The target is a lipocalin/cytosolic fatty-acid binding domain-containing protein from Dikarya, or possibly one domain of it.

Target sequence: MRPSLATFLLSGVLASSAVPSTWDGECFYPAADIGFELDSYLGRWYQVAGTIAPFTAGCKCIFAEYQLNDNGTVQVNNTCEAQGAPVNILGSAAPAHPSYGAAGVFRVQFPGQPGPSCHGPNYIVQDYTGDVAIVQSNNFSTLFVLSREQRPPAAVLDAWIERAGLLGSDLKQVVKTDQEGCAFT

Starting minibinder: MDKEQKKQLLEQIREAIIKGDKEKLKKLFFVIKNAGLEEEFEEILEELIEKGYDPEKIEDAAELFLEYKEQ

Predicted structure:
Amino acid sequence: MRPSLATFLLSGVLASSAVPSTWDGECFYPAADIGFELDSYLGRWYQVAGTIAPFTAGCKCIFAEYQLNDNGTVQVNNTCEAQGAPVNILGSAAPAHPSYGAAGVFRVQFPGQPGPSCHGPNYIVQDYTGDVAIVQSNNFSTLFVLSREQRPPAAVLDAWIERAGLLGSDLKQVVKTDQEGCAFT
Amino acid sequence: MDKEQKKQLLEQIREAIIKGDKEKLKKLFFVIKNAGLEEEFEEILEELIEKGYDPEKIEDAAELFLEYKEQ
């Protein structure tokens, strides 16, 4: 039985979609997942893949912990294992203007470091399933593939990396994070 | 991306082609690709050819975009 044109059009109009990408004349902000919900995002996330950065080279067992602060910002605690010992940095994430992606867009900042160079978000949840999140920066400069599971099945991880490429990331810049033999996780 | 954001982006791309600004073009190519505006970029190249702009700069822009896509 064919769905009626009215039924199809109403479903299409009422269906949630990603918030469109934006361009502010200097910076590009990728489309965000309209389905993001902060309460379900709090807690620990393991980085299972991401872009290569000099300051994370040689760092393994990378994870983030997000907790809501009293003032409505999110505490960001990024930890990894460097030379067998835990190291961490603390920062905060403030919600960005909803025009960039409703609830899943943030400006993340760490004390003692310059703030974001663009006016909009530098932390954009492009795709969120509750168990995996693809997190993109403005201008595609930084990617995190975050997972609730520390060591997801290889096929699952490969599929999410491919998804990040479909969403605009340069996969040549993406490496799998070493989550084996972790002393502090 | 709304109509005004698209118009602004495409005007920046057109200006960069006309000026031969290769660094600006490289910065903008990832935006054009990820915003789904590749057909609009090709239309700009054709427009500039028809209007008699510098063919070397137009060819440079086309070659740079092809190189970007092949990465």

All structures and outcomes described here are computed predictions, not experimental measurements.

## Step 1: Q12R

With Q12R, in the binder's first helix, the design is predicted to bind worse. Glutamine lies against target W23 and hydrogen-bonds to it and to the backbone of target G25. Arginine gives no reliable binding pose, perhaps because it is too long to reproduce that geometry.

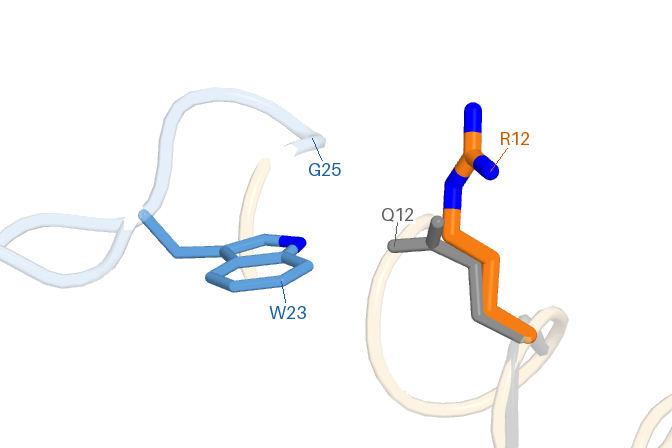
Q12R beside target W23 and G25, with the old side chain gray, the new one orange and target residues blue. These views use one predicted model apiece and draw its polar contacts as dashes; the discussion ignores those that don't recur across predictions.

## Step 2: L9A and F30P

The predicted effect of L9A with F30P is negative. Originally, binder L9 touches target W23, while F30, in helix 2, meets target F28, N139 and F140. The variant cannot be placed with confidence. Losing the aromatic ring or straining the helix could be responsible, but the substitutions are not separated here.

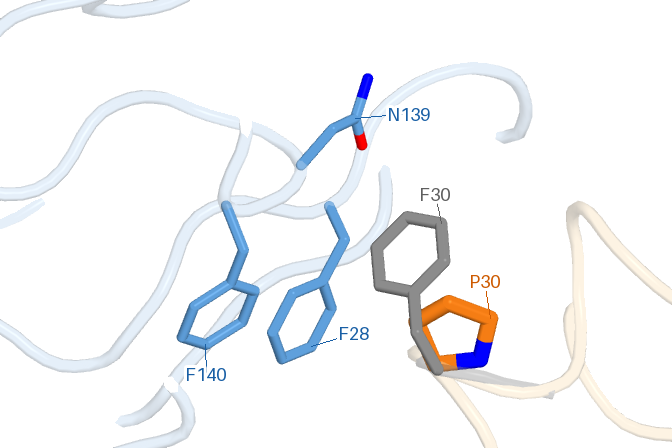
F30P with target F28, N139 and F140.

## Step 3: Q8F, V31F and P55L

Combining Q8F, V31F and P55L is expected to give a weaker binder. Binder V31 rests against target W23 and F28, whereas Q8 only grazes the target and P55 has no lasting contact. No dependable pose emerges. Crowding by phenylalanine at 31 is one possible cause.

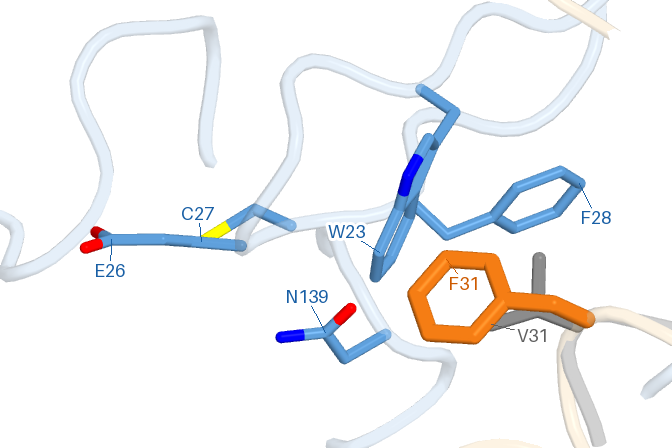
V31F near target W23, E26, C27, F28 and N139.

## Step 4: Q8K and V31I

Q8K together with V31I is predicted to bind worse, and its placement is uncertain. Isoleucine adds just one carbon beside target W23 and F28, so space there may be tight. The new charge at binder position 8 could also be responsible.

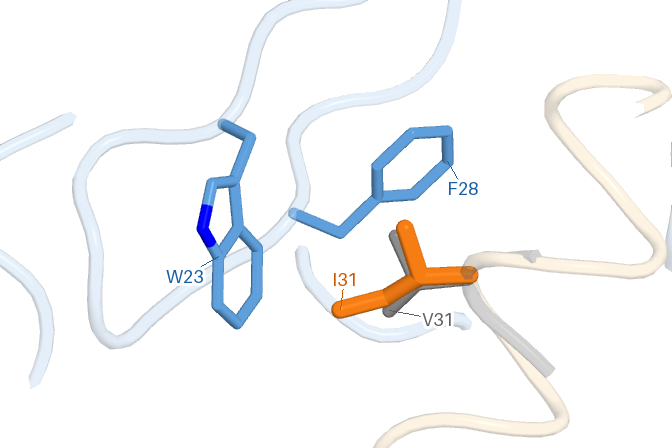
V31I against target W23 and F28.

## Step 5: L28A

L28A leaves predicted binding about the same. This helix 2 leucine touches target W23; alanine makes no consistent contact, and the pose shifts. The leucine therefore seems dispensable, but with nothing gained, the starting design remains the best so far.

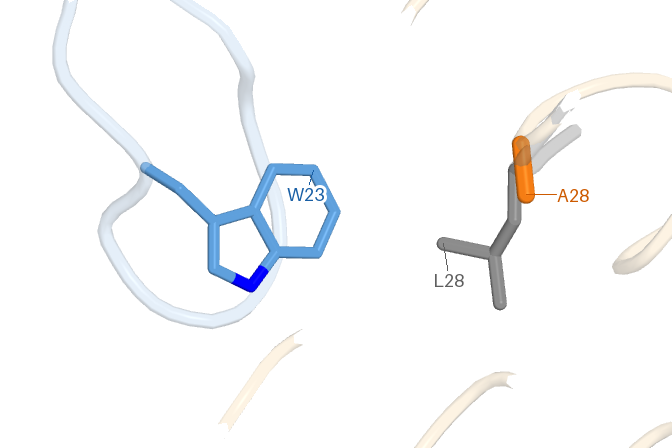
L28A next to target W23.

## Step 6: L28H

For L28H, the predicted effect is negative. Leucine's contact with target W23 gives way to an unresolved pose. Since alanine is tolerated, lost contact alone is an unlikely explanation. A rigid, polar ring may fit poorly against the tryptophan.

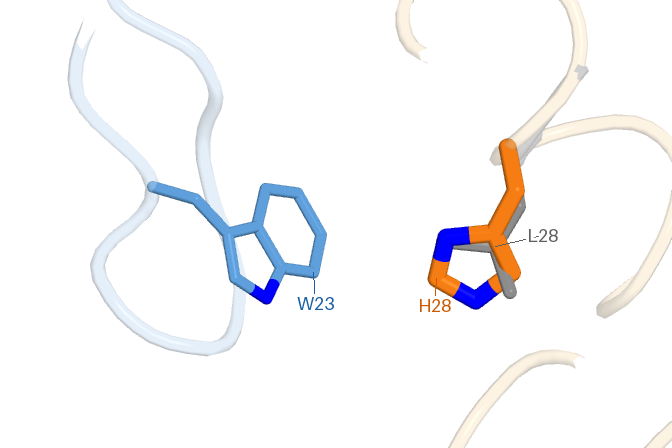
L28H next to target W23.

## Step 7: Q5R and Q8E

A design carrying Q5R and Q8E is expected to be a weaker binder. In helix 1, Q5 leans on target T22, and Q8 brushes target W23, D24 and G25. No convincing pose is found. Glutamate might repel target D24, or arginine might disturb the T22 contact.

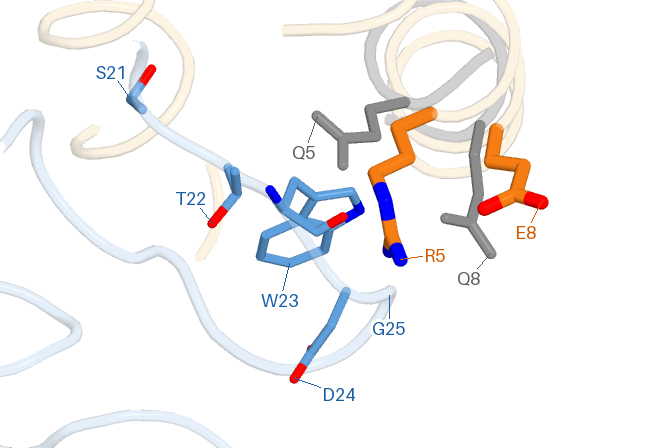
Q5R and Q8E along target S21, T22, W23, D24 and G25.

## Step 8: Q5T

Q5T alone is predicted to bind worse, with no trustworthy pose. Threonine is shorter than glutamine and less favorable in a helix, so it may fail to maintain the contact with target T22.

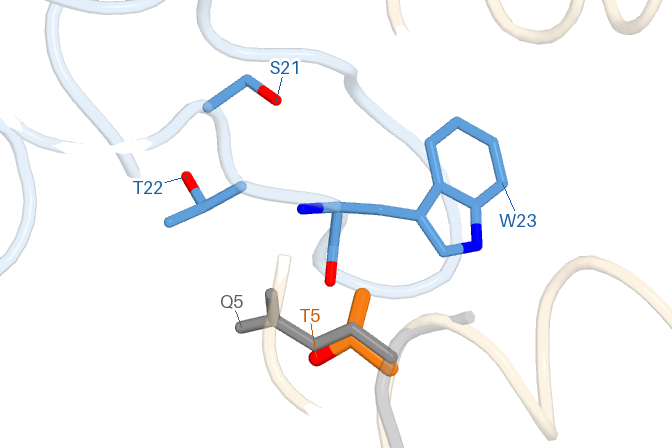
Q5T near target S21, T22 and W23.

## Step 9: L9Y

The predicted effect of L9Y is negative. Binder L9 sits against target W23, and with tyrosine there the complex is poorly defined. Aromatic rings can pack well together, but this site may lack room for another.

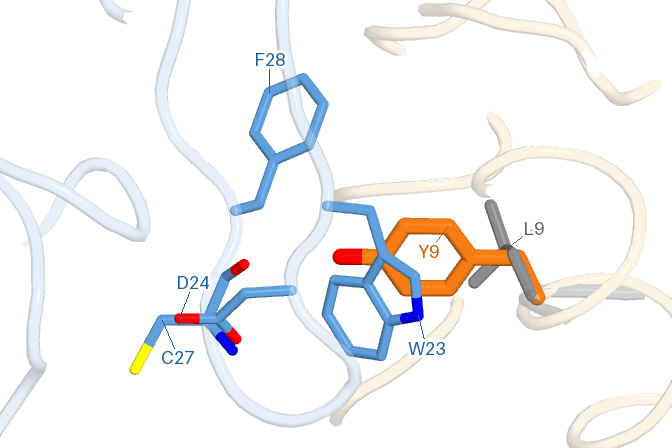
L9Y among target W23, D24, C27 and F28.

## Step 10: L9A, N34H and P55E

With L9A, N34H and P55E, the design is expected to be a stronger binder. All three carry forward into the best design so far.

In helix 2, H34 keeps asparagine's contacts with target F28 and F140, reaches target G168, and forms a backbone-to-backbone hydrogen bond with target V19. Binder A9 still touches target W23, and E55, like the proline it replaces, has no steady contact. Elsewhere, binder M1 gains packing on target S21 and T22, while Q12 loses its interactions with W23.

This step cannot apportion credit, though alanine's acceptability at 9 casts suspicion on F30P in step 2.

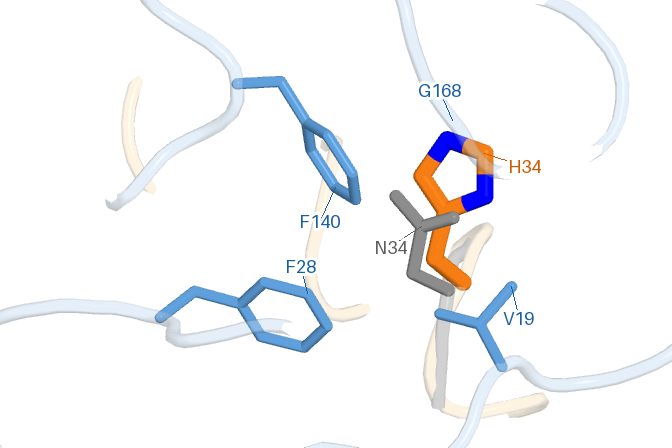
N34H with target V19, F28, F140 and G168.

## Step 11: E42I and F65Y

Adding E42I and F65Y gives a design predicted to bind far better, and it becomes the best so far. These positions, in binder helices 3 and 4, both touch F8 in a target helix before and after the change. Position 42 loses its contact with target L9, while binder Q12 regains its packing and hydrogen bond with target W23.

Replacing a charge with a hydrocarbon side chain plausibly suits the nonpolar F8, but tyrosine's contribution cannot be separated out.

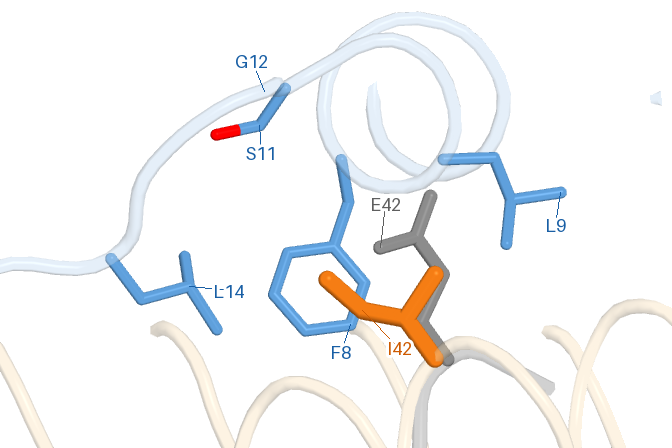
E42I near target F8, L9, S11, G12 and L14.

## Step 12: Q12L, K27R and F30S

Together, Q12L, K27R and F30S have a strongly negative predicted effect. Leucine cannot make glutamine's side-chain hydrogen bonds to target W23 and G25, and serine lacks the ring that meets target F28 and N139. Arginine could in principle retain K27's salt bridge to target E26, but the pose is too uncertain to tell.

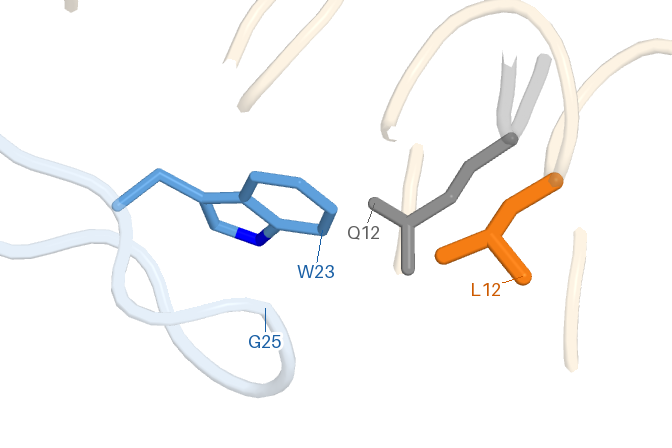
Q12L beside target W23 and G25.

## Step 13: H34N

Reverting with H34N is expected to make a much weaker binder. Asparagine still touches target F28 and F140, but the G168 contact and the backbone bond to V19 disappear. This isolates the value of histidine. Since either residue has the backbone atoms for that bond, the ring probably helps by positioning the binder.

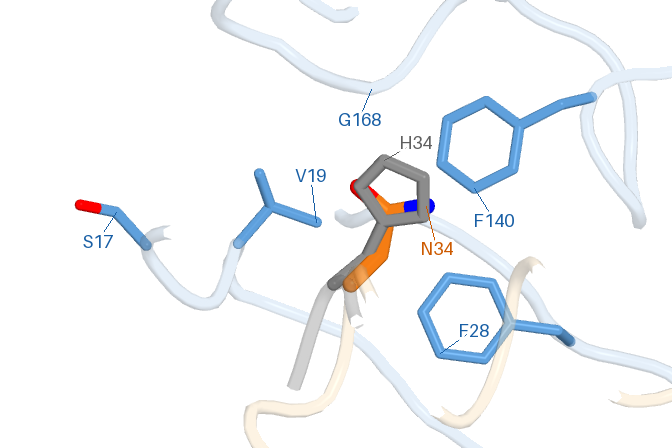
H34N with target S17, V19, F28, F140 and G168.

## Step 14: V31P

V31P is predicted to bind better and joins the best design so far. Proline touches target W23 and F28, as valine does, and binder M1 recovers a contact with F28 lost in step 11.

Proline often disrupts helices, but its compact ring can sit well against aromatic faces. That may apply here, although such similar contacts do not fully explain the gain.

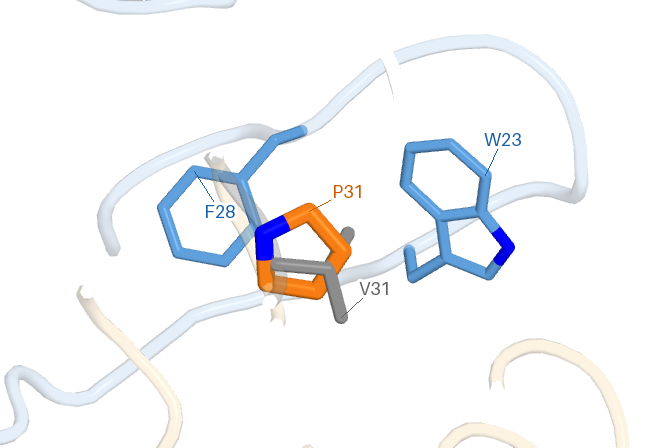
V31P against target W23 and F28.

## Step 15: Q12L and F30D

Pairing Q12L with F30D yields a design predicted to bind far worse. Binder L12 still touches target W23 but makes no hydrogen bonds. Binder D30 keeps the F28 contact and trades target N139 for F140, placing a charge against nonpolar rings. Binder K24 also loses its hydrogen bond to the target G25 backbone. Either substitution could account for the decline.

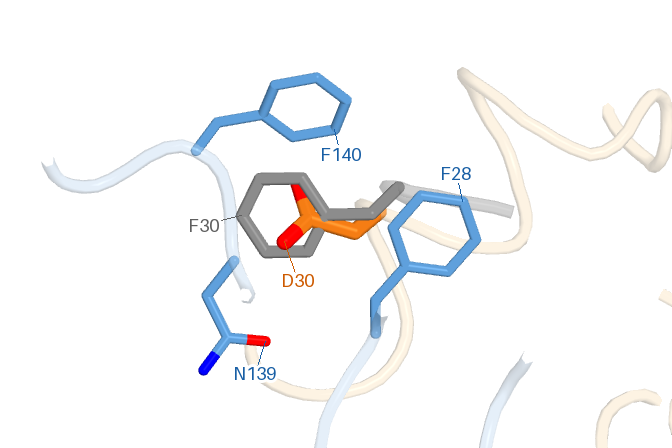
F30D with target F28, N139 and F140.

## Step 16: K27R, A35K and E56Q

The predicted effect of K27R, A35K and E56Q is strongly negative. Beforehand, binder K27 pairs with target E26, the loop residue A35 skims target A18, S21 and F28, and E56 grazes target R2. The variant has no well-defined pose. Lysine may crowd the space at 35, but altered charge interactions are also possible.

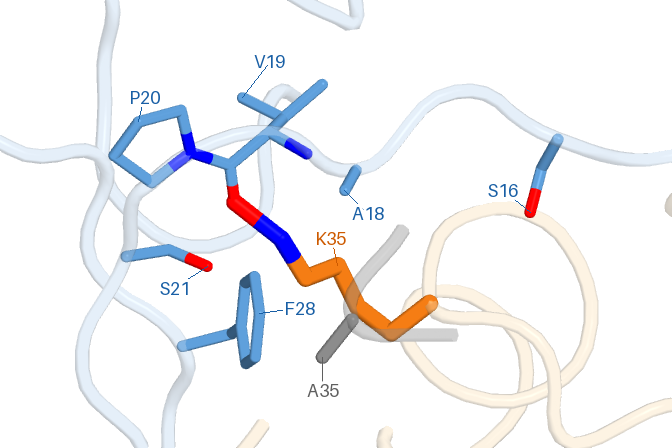
A35K near target S16, A18, V19, P20, S21 and F28.

## Step 17: Q12S

Q12S is expected to produce a weaker binder. Serine keeps none of glutamine's steady contacts with target W23 and G25, and binder K24 and K69 lose hydrogen bonds to the target backbone. Polarity alone seems insufficient: with the arginine and leucine variants, this suggests that both glutamine's reach and its amide matter.

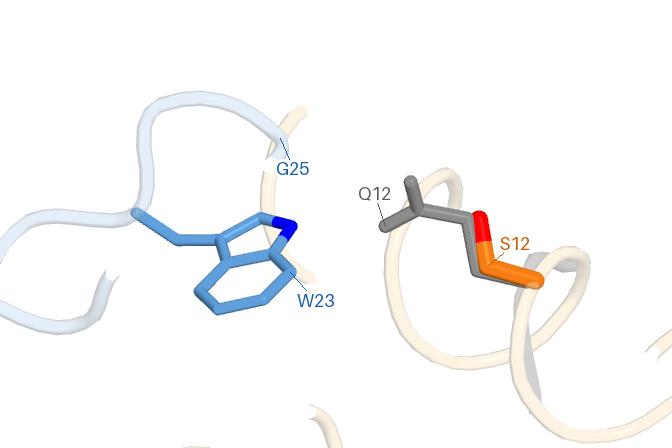
Q12S beside target W23 and G25.

## What the predictions favor

The best design overall comes from step 14 and carries L9A, V31P, N34H, E42I, P55E and F65Y. It has a confidently modelled interface and is predicted to bind far better than the start.

Final minibinder: MDKEQKKQALEQIREAIIKGDKEKLKKLFFPIKHAGLEEEFIEILEELIEKGYDEEKIEDAAELYLEYKEQ

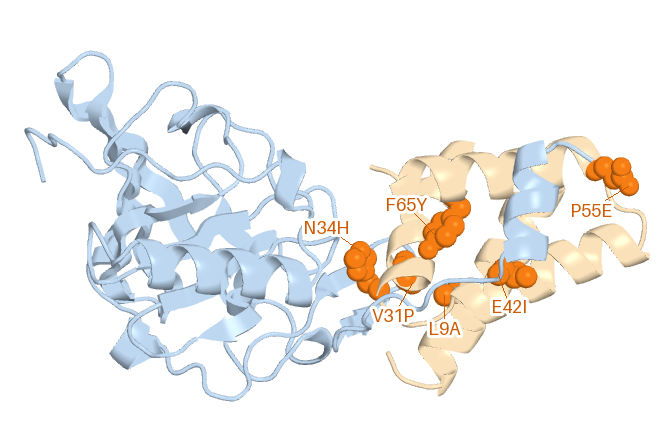
The final complex, with the target pale blue, the binder pale orange and side chains that differ from the start as orange spheres.

Around target W23, F28 and F140, the predictions favor closely fitted side chains: glutamine at binder position 12 for hydrogen bonding, compact proline at 31 and histidine at 34. Alanine suffices at 9. Phenylalanine at 30 and glutamine at 5 are worth keeping, although 30 is only ever changed alongside other positions.

Target F8 is covered by the binder's largely nonpolar F41, I42, L45, A62, Y65 and L66, with I42 and Y65 favored as a pair. Charged partners complete the modelled interface: binder K24 and K27 pair with target E26, and binder E59, D60 and E63 with target R2. These salt bridges are not tested individually.

The predictions argue against tyrosine at binder position 9, histidine at 28, threonine at 5, asparagine at 34 and replacing Q12. More tentatively, they discourage larger side chains at 31 and 35 and the loss of the aromatic ring at 30.